Binder design against the HTH araC/xylS-type domain-containing protein of Lachnoclostridium sp. An169

Target sequence: MLSCIQNGDTSRLRDLLLGPQNHLNEGHLAEKMQDIDSVNALLYTALLDFAERVSQHKTPQGMSYEIYESIQFINQNVNRKIRVDDVARHANLSRSSLNRKFKSELGFDVSRFIMRCKLEEAKRLLTYSDRSLSEISSYLCFSSQAYFQNVFKKQYGITPLNYRNKTIIS

Starting binder design: MTLREIYQDQYDRLVIVKELLEKQGKEDTKLYKMVVAQVKDLKEYLDMGLTEAEFLIMVGSVYNTNKPIMKVMLQ

The predicted pose of the binder on its target:
């Protein structure tokens, strides 16, 4: 459990939380609740059930498998430079086919979707970490801190610094 | 269930956890502050009128928030 959490792998966290024995997890969880603090048990269950429900909601109605897999790839790689060609390669689609499917199924092109995912992760880092704006910009692979601040403000109507001042957990 | 409904249920559960931690006098803990922050984030998402596709944007961030919460719980 700790090594998966320490490595930051959301796929491993999902596997740990849900496991190949997901059908047995409810009985196992009931046994653990007898032995641990009920607040920790409720929190643990809430985290597991969220992961399970999102996992079982893998293919919203009208979404192709290739687009759903592309979304997972993007979300797992927000800390890397993601080019449209990288997503297309992952989905086994041409760049033009991928963009057309993204627009038709989601209403966004791929580049806009990647940007939105990175900016949502930036909100998390502003809230849950002490990383500087420069460090967050570098971590998310923005070309500059100034560019990061501009796109963040354009998307949310508030600067990253002001957002942090309202939300930070220290 | 829609993603909106999944997020609503998570919000409702974490509000209960928040209230129980308050009754236990644990408002000064890092765990409590993380739960409160996630409750706030979920509330914001639910109030924004997001489409199901836009909720998919948030999934990675919510999973990444779960990891630090799990780490603090295990300490």
């Amino acid at each position: 459990m700790l090594s998966c959490i320490q490595n930051g792998d959301t796929s491993r966290l999902r596997d740990l939380l849900l496991g190949p024995q997901n059908h047995l997890n409810e009985g196992h969880l009931a046994e653990k609740m007898q032995d641990i603090d009920s607040v920790n048990a409720l929190l643990y269950t809430a985290l597991l059930d969220f992961a399970e429900r999102v996992s079982q909601h893998k293919t919203p109605q009208g979404m192709s498998y290739e687009i759903y897999e592309s979304i997972q790839f993007i979300n797992q790689n927000v800390n890397r430079k993601i080019r449209v060609d990288d997503v297309a390669r992952h989905a086994n689609l041409s760049r033009s086919s991928l963009n057309r499917k993204f627009k038709s199924e989601l209403g966004f092109d791929v580049s806009r979707f990647i940007m939105r995912c990175k900016l949502e992760e930036a909100k998390r880092l502003l809230t849950y970490s002490d990383r500087s704006l420069s460090e967050i910009s570098s971590y998310l692979c923005f070309s500059s801190q100034a560019y990061f601040q501009n796109v963040f403000k354009k998307q949310y109507g508030i600067t990253p610094l002001n957002y942090r001042n309202k939300t930070i957990i220290s | 269930m829609t993603l909106r409904e999944i997020y609503q249920d998570q919000y409702d559960r974490l509000v209960i956890v928040k209230e129980l931690l308050e009754k236990q006098g644990k408002e000064d803990t890092k765990l409590y502050k993380m739960v409160v922050a996630q409750v706030k984030d979920l509330k914001e998402y639910l109030d924004m009128g997001l489409t199901e596709a836009e909720f998919l944007i948030m999934v990675g961030s919510v999973y990444n928030t779960n990891k630090p919460i799990m780490k603090v719980m295990l300490q």

All structures and outcomes below are computed, not measured, so a laboratory test of binding could disagree with them.

1. Assess whether M73L, a replacement in the binder's helix 3, damages binding to the target. The current lead here is the starting design.
Result: It doesn't; predicted binding improves, and L73 is carried forward. M73 rests on the target's L43 and Y44. L73 keeps both and adds the target's N40. Nearby, binder V62 gains contact with the target's A51 and V54, though binder S61 loses its contact with the target's E120. A likely reason is that leucine, oily like methionine but more compact, suits this largely nonpolar patch.

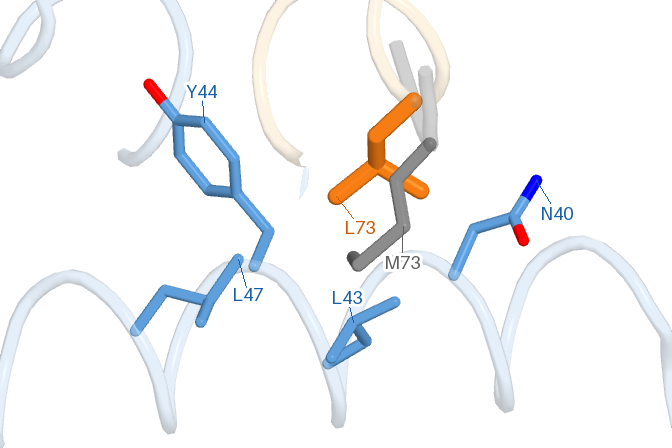
Close-up of M73L, with the old side chain in gray, the new one in orange and the target's N40, L43, Y44 and L47 in blue. Only one of the repeated predictions is pictured each time, with dashes for its possible hydrogen bonds; the discussion ignores those that don't recur across predictions.

2. Please excuse the basic question, but what does R13E, in helix 1 of the binder, do to affinity for the target?
Result: It reduces it by a large margin, according to the model, so R13 stays in the current lead. R13 forms a salt bridge with the target's D49 while sitting near the like-charged R53. E13 turns this around: it pairs with the target's R53 and sits near D49. Elsewhere, the salt bridge from binder D41 to the target's R124 disappears, as does the hydrogen bond from binder Y45 to the same residue. The swap at position 13 looks nearly even, so the distant losses may matter more, but the contacts don't settle it.

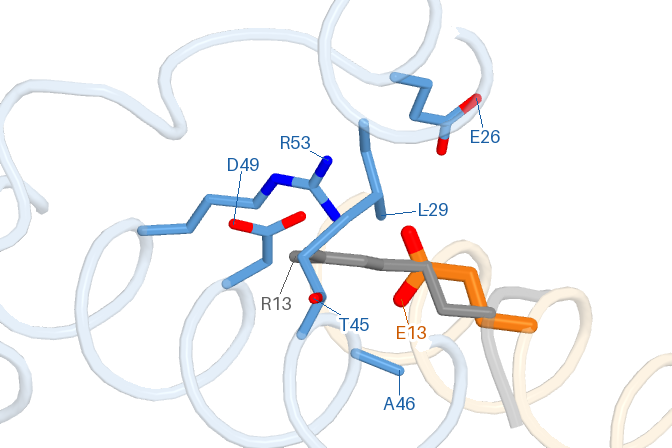
Close-up of R13E, with the target's E26, L29, T45, A46, D49 and R53 drawn.

3. Is binding to the target worse or better with L20W, in helix 1 of the binder?
Result: Worse, by prediction, and L20 is kept. L20 lies against the target's A30 and V39. W20 still touches V39 but now reaches M33, D35 and I36 as well. Its neighbors pay for this: binder L21 loses V39, binder V17 loses L42 and binder R13 loses A46. Tryptophan is much larger than leucine, so it probably crowds a site that leucine already fills.

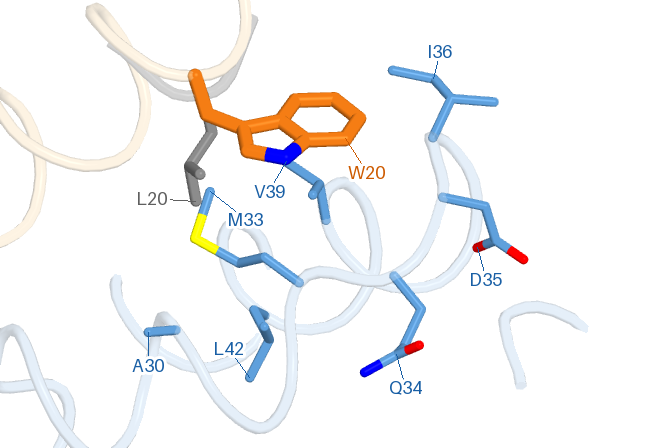
Close-up of L20W, with the target's A30, M33, Q34, D35, I36, V39 and L42 drawn.

4. Does K33A, in helix 2 of the binder, reduce the binder's affinity for the target?
Result: Yes, affinity seems to decrease in the model, and K33 remains in the current lead. Both K33 and A33 make only slight contact with the target's I169, so little changes at the position itself. Farther off, binder D41 and Y45 both let go of the target's R124, and binder L56 loses the target's H57. Those losses fit the outcome, but how a change at position 33 would cause them is unclear.

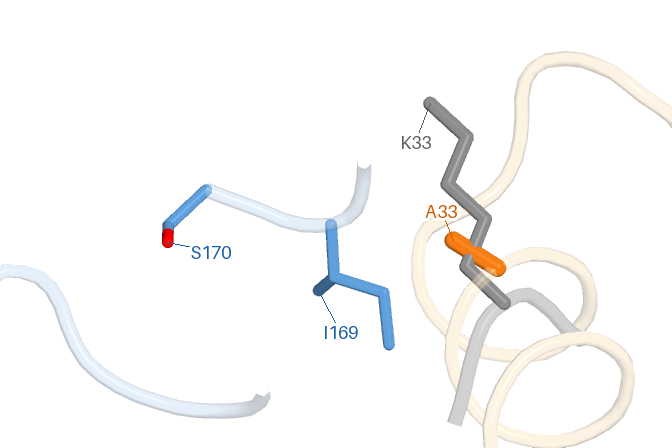
Close-up of K33A, with the target's I169 and S170 drawn.

5. Assess whether A53N, in helix 3 of the binder, damages binding to the target.
Result: It does; predicted binding suffers badly, and A53 is retained. A53 lightly brushes the target's P60, M63, E105 and L106. N53 presses on M63, and the whole binder settles into a shifted position. Binder E52 loses P60, L56 loses H57 and D41 loses its salt bridge with R124. Asparagine is larger and more polar than alanine, so it may be a poor fit in this close-set, partly oily spot.

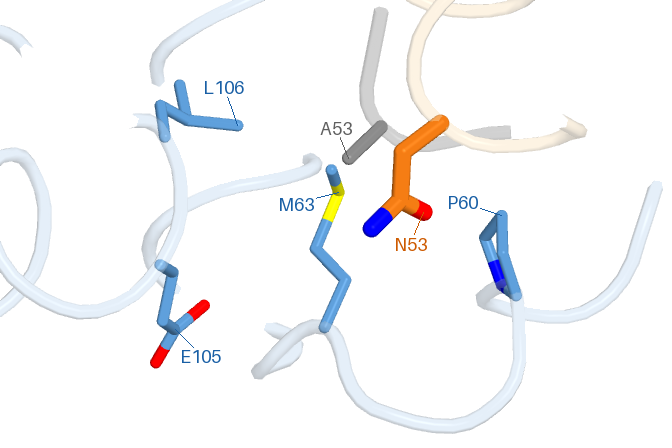
Close-up of A53N, with the target's P60, M63, E105 and L106 drawn.

6. Please excuse the basic question, but what does L31R/E44D/L74K do to affinity for the target? The first two replacements are in the binder's helix 2, the third in helix 3.
Result: It reduces it, the model suggests, and none of the three is kept. L31 rests on the target's L43; R31 keeps that contact and adds a hydrogen bond to N40. E44 hardly meets the target's K123, and D44 has no lasting contact. L74 lies on the target's Y44, whereas K74 leaves it for a salt bridge with the target's D9. The new polar contacts evidently don't make up for whatever is lost. Giving up two oily side chains is a plausible cause, but the design can't say which replacement is to blame.

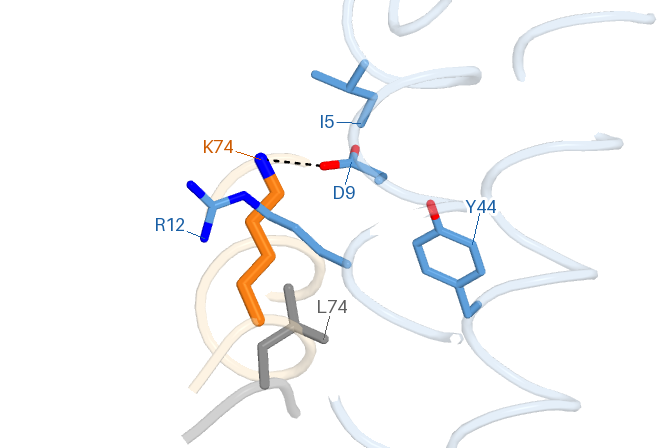
Close-up of L74K, with the target's I5, D9, R12 and Y44 drawn.

7. Is binding to the target worse or better with V35S/Y45K/A53V? The first two replacements are in helix 2 of the binder, the third in helix 3.
Result: Worse, and by a large predicted margin, so the current lead is unchanged. V35 covers the target's L43, while S35 has no steady contact. Y45 hydrogen-bonds to the target's E120 and R124; K45 forms a salt bridge with E120 but sits near the like-charged K123. V53 touches L106, where A53 had only light contacts. Small, polar serine is a weak substitute for valine against a leucine, which may contribute, but the three effects can't be separated.

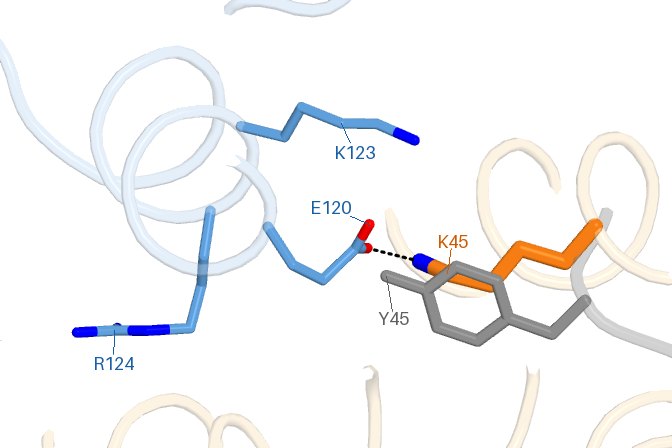
Close-up of Y45K, with the target's E120, K123 and R124 drawn.

8. Does E44L, in helix 2 of the binder, reduce the binder's affinity for the target?
Result: No, affinity seems steady in the model; with no clear gain, E44 stays. E44 has only faint contact with the target's K123, while L44 lies against the target's Y156. The binder shifts, and its polar contacts are reshuffled: D41 trades its salt bridge with R124 for one with K123 and adds a hydrogen bond to Y163, and Y45 bonds to K123 instead of R124. These gains and losses appear to cancel.

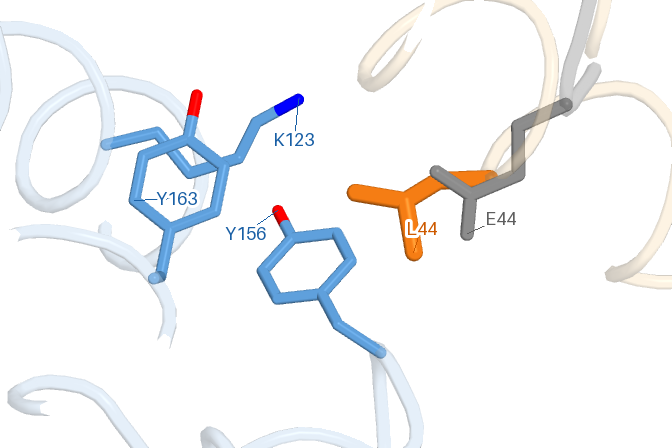
Close-up of E44L, with the target's K123, Y156 and Y163 drawn.

9. Assess whether L56V, in helix 3 of the binder, damages binding to the target.
Result: It does; predicted binding suffers severely, and L56 is kept. L56 touches the target's H57, P60, M63 and I71, and its backbone hydrogen-bonds to N75. V56 holds on to only P60 and I71. Binder I57 also loses the target's R116. Valine is oily but shorter, so it probably leaves part of this pocket unfilled.

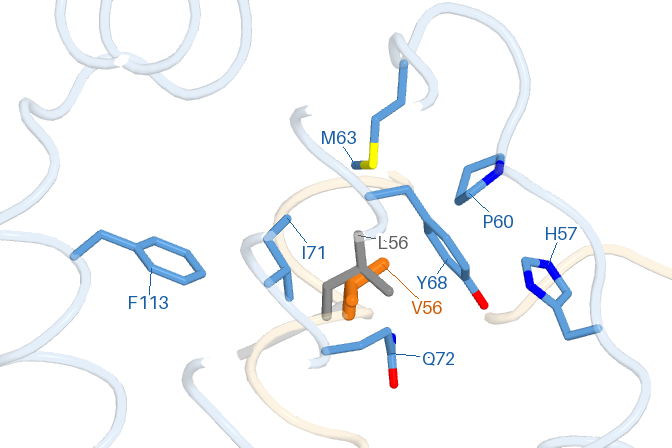
Close-up of L56V, with the target's H57, P60, M63, Y68, I71, Q72 and F113 drawn.

10. Please excuse the basic question, but what does Y7F/K30L/Y45D do to affinity for the target? The first replacement is in helix 1 of the binder, the others in helix 2.
Result: It reduces it, by the model's estimate, and all three are dropped. F7 keeps Y7's contact with the target's F50. K30 touches the target's I169, but L30 has no steady contact. Y45 gives up its hydrogen bonds to E120 and R124, and D45 places a negative charge near the negative E120. That repulsion is a reasonable suspect, though the replacements aren't tested apart.

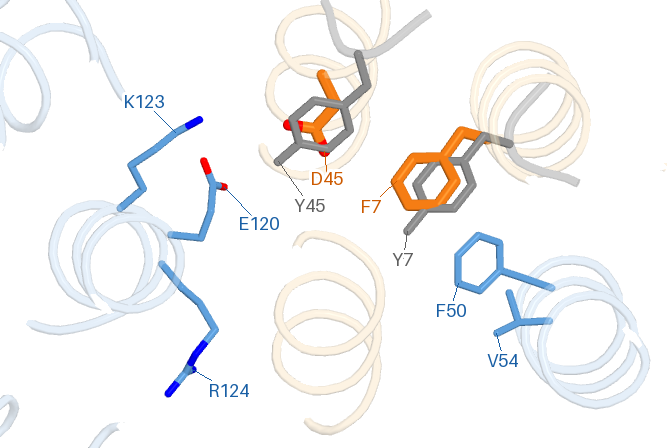
Close-up of Y45D and Y7F, with the target's F50, V54, E120, K123 and R124 drawn.

11. Is binding to the target worse or better with L73I, in helix 3 of the binder?
Result: Worse, with a large predicted drop, so L73 remains. I73 touches the same target residues as L73: N40, L43 and Y44. Nearby, binder V62 loses A51 and V54, and binder L56 loses H57. Isoleucine is the same size as leucine but branches closer to the backbone, so shape may matter here. The contacts alone don't explain so large a drop.

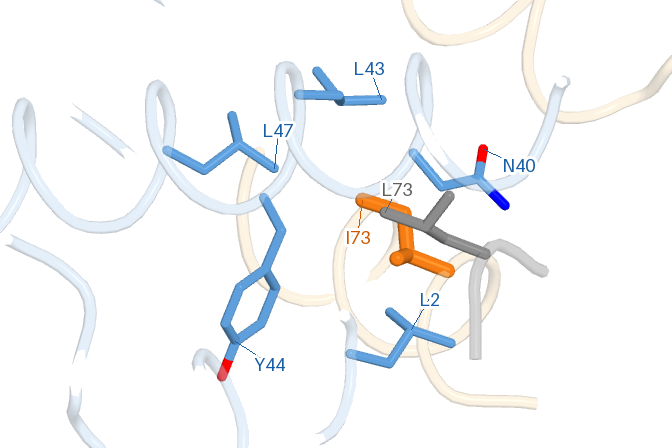
Close-up of L73I, with the target's L2, N40, L43, Y44 and L47 drawn.

12. Does M58P, in helix 3 of the binder, reduce the binder's affinity for the target?
Result: No, affinity seems to increase in the model, and P58 joins L73 in the current lead. M58 lies on the target's E120, while P58 scarcely meets it. Binder I6 gains H57, K26 gains I36 and Q38 gains Y128, while Y45 loses its hydrogen bond to R124. Proline is often unwelcome within a helix, and these modest contact changes don't explain the gain.

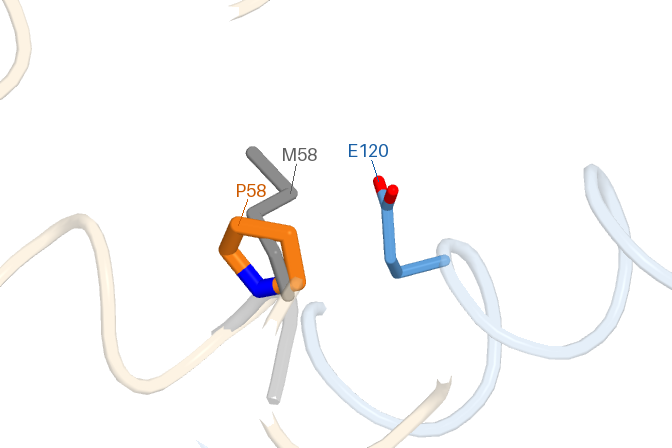
Close-up of M58P, with the target's E120 drawn.

13. Assess whether L73N, in helix 3 of the binder, damages binding to the target.
Result: It does; predicted binding falls sharply, and L73 stays. L73 sits against the target's N40, L43 and Y44. N73 abandons all three, and its side chain instead hydrogen-bonds to the backbone of the target's Y128 as the binder shifts. Asparagine is polar, so it likely suits the oily patch poorly.

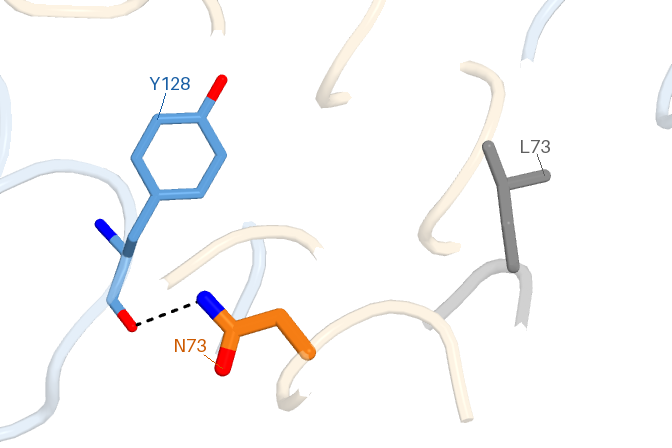
Close-up of L73N, with the old binder laid onto the new pose and the target's Y128 drawn.

14. Please excuse the basic question, but what does Y7F/R13E/P68D do to affinity for the target? The first two replacements are in helix 1 of the binder, the third in helix 3.
Result: It raises it, the model predicts, and all three are carried forward. F7 still covers the target's F50. R13 pairs with the target's D49, whereas E13 pairs with both R14 and R53, despite sitting near D49. P68 touches the target's Y128, and D68 instead forms a salt bridge with R124. The new opposite-charge pairs may help, but no single replacement can be credited, especially as R13E alone fares far worse in an earlier lead.

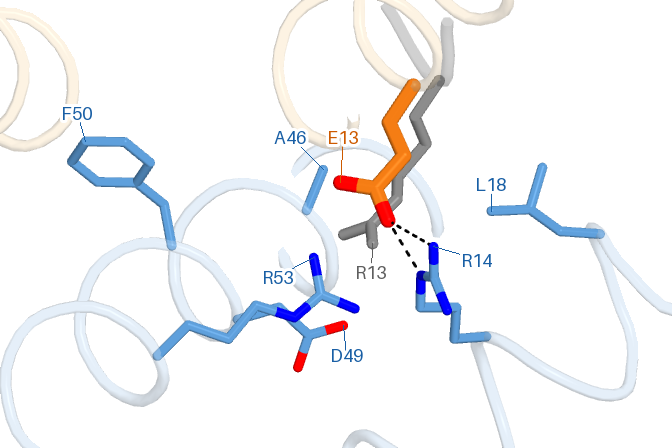
Close-up of R13E, with the target's R14, L18, A46, D49, F50 and R53 drawn.

15. Is binding to the target worse or better with Q38R, in helix 2 of the binder?
Result: Neither; predicted binding is about unchanged, and Q38 is kept. Q38's backbone hydrogen-bonds to the target's Y128, while R38 only grazes that residue. Binder M34 also loses its backbone hydrogen bond to Y128, but the side chain of binder Q10 gains one to the backbone of the target's A46. These changes seem to balance.

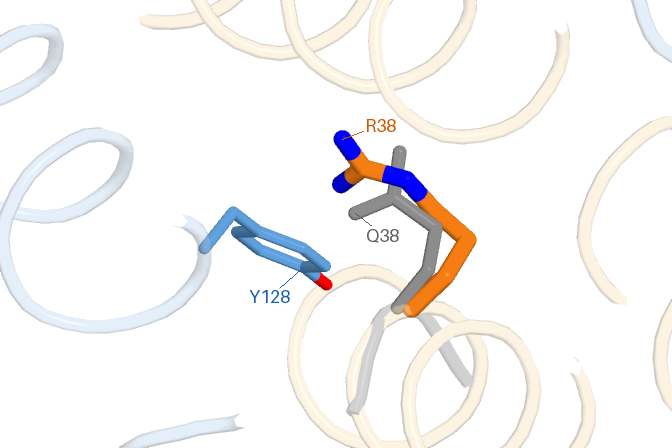
Close-up of Q38R, with the target's Y128 drawn.

The best design overall is the lead from design 14. It carries Y7F, R13E, M58P, P68D and M73L, and its predicted binding is far better than that of the starting design.

Final binder design: MTLREIFQDQYDELVIVKELLEKQGKEDTKLYKMVVAQVKDLKEYLDMGLTEAEFLIPVGSVYNTNKDIMKVLLQ

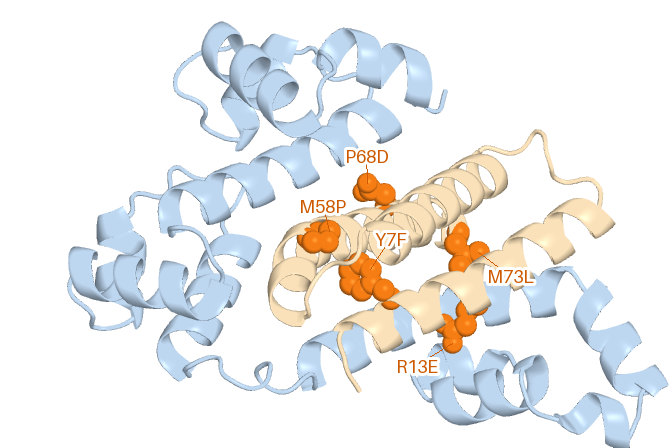
The whole final complex, with the target in pale blue, the binder in pale orange and the side chains that differ from the start as orange spheres.

What this target wants from a binder

The predictions favor a mostly oily interface with charges at selected points. Leucine is the best choice tried at binder position 73, against the target's N40, L43 and Y44: methionine is weaker, and isoleucine and asparagine are far worse. Leucine is also favored at position 56, near the target's P60, M63 and I71, where valine falls short, and at position 20, where tryptophan seems too large. Alanine suits position 53; asparagine there is strongly disfavored, and valine appears only in a failed combination. Oily residues at 31, 35 and 74 also look worth keeping, though their replacements were tested only in groups.

Charge should be matched to its surroundings. An acid at position 68 can pair with the target's R124, and one at 13 with R14 and R53, but position 13 depends on context, and neither has been shown to help by itself. Tyrosine at 45 can bond to the target's E120; aspartate and lysine there both appear in weaker combinations. Lysine is favored over alanine at 33, and proline over methionine at 58, without a clear reason from the contacts. Positions 38 and 44 tolerate the single replacements tried. Overall, the predictions advise against shrinking or adding polarity to the oily contacts, overfilling snug sites, and placing like charges together without a compensating partner.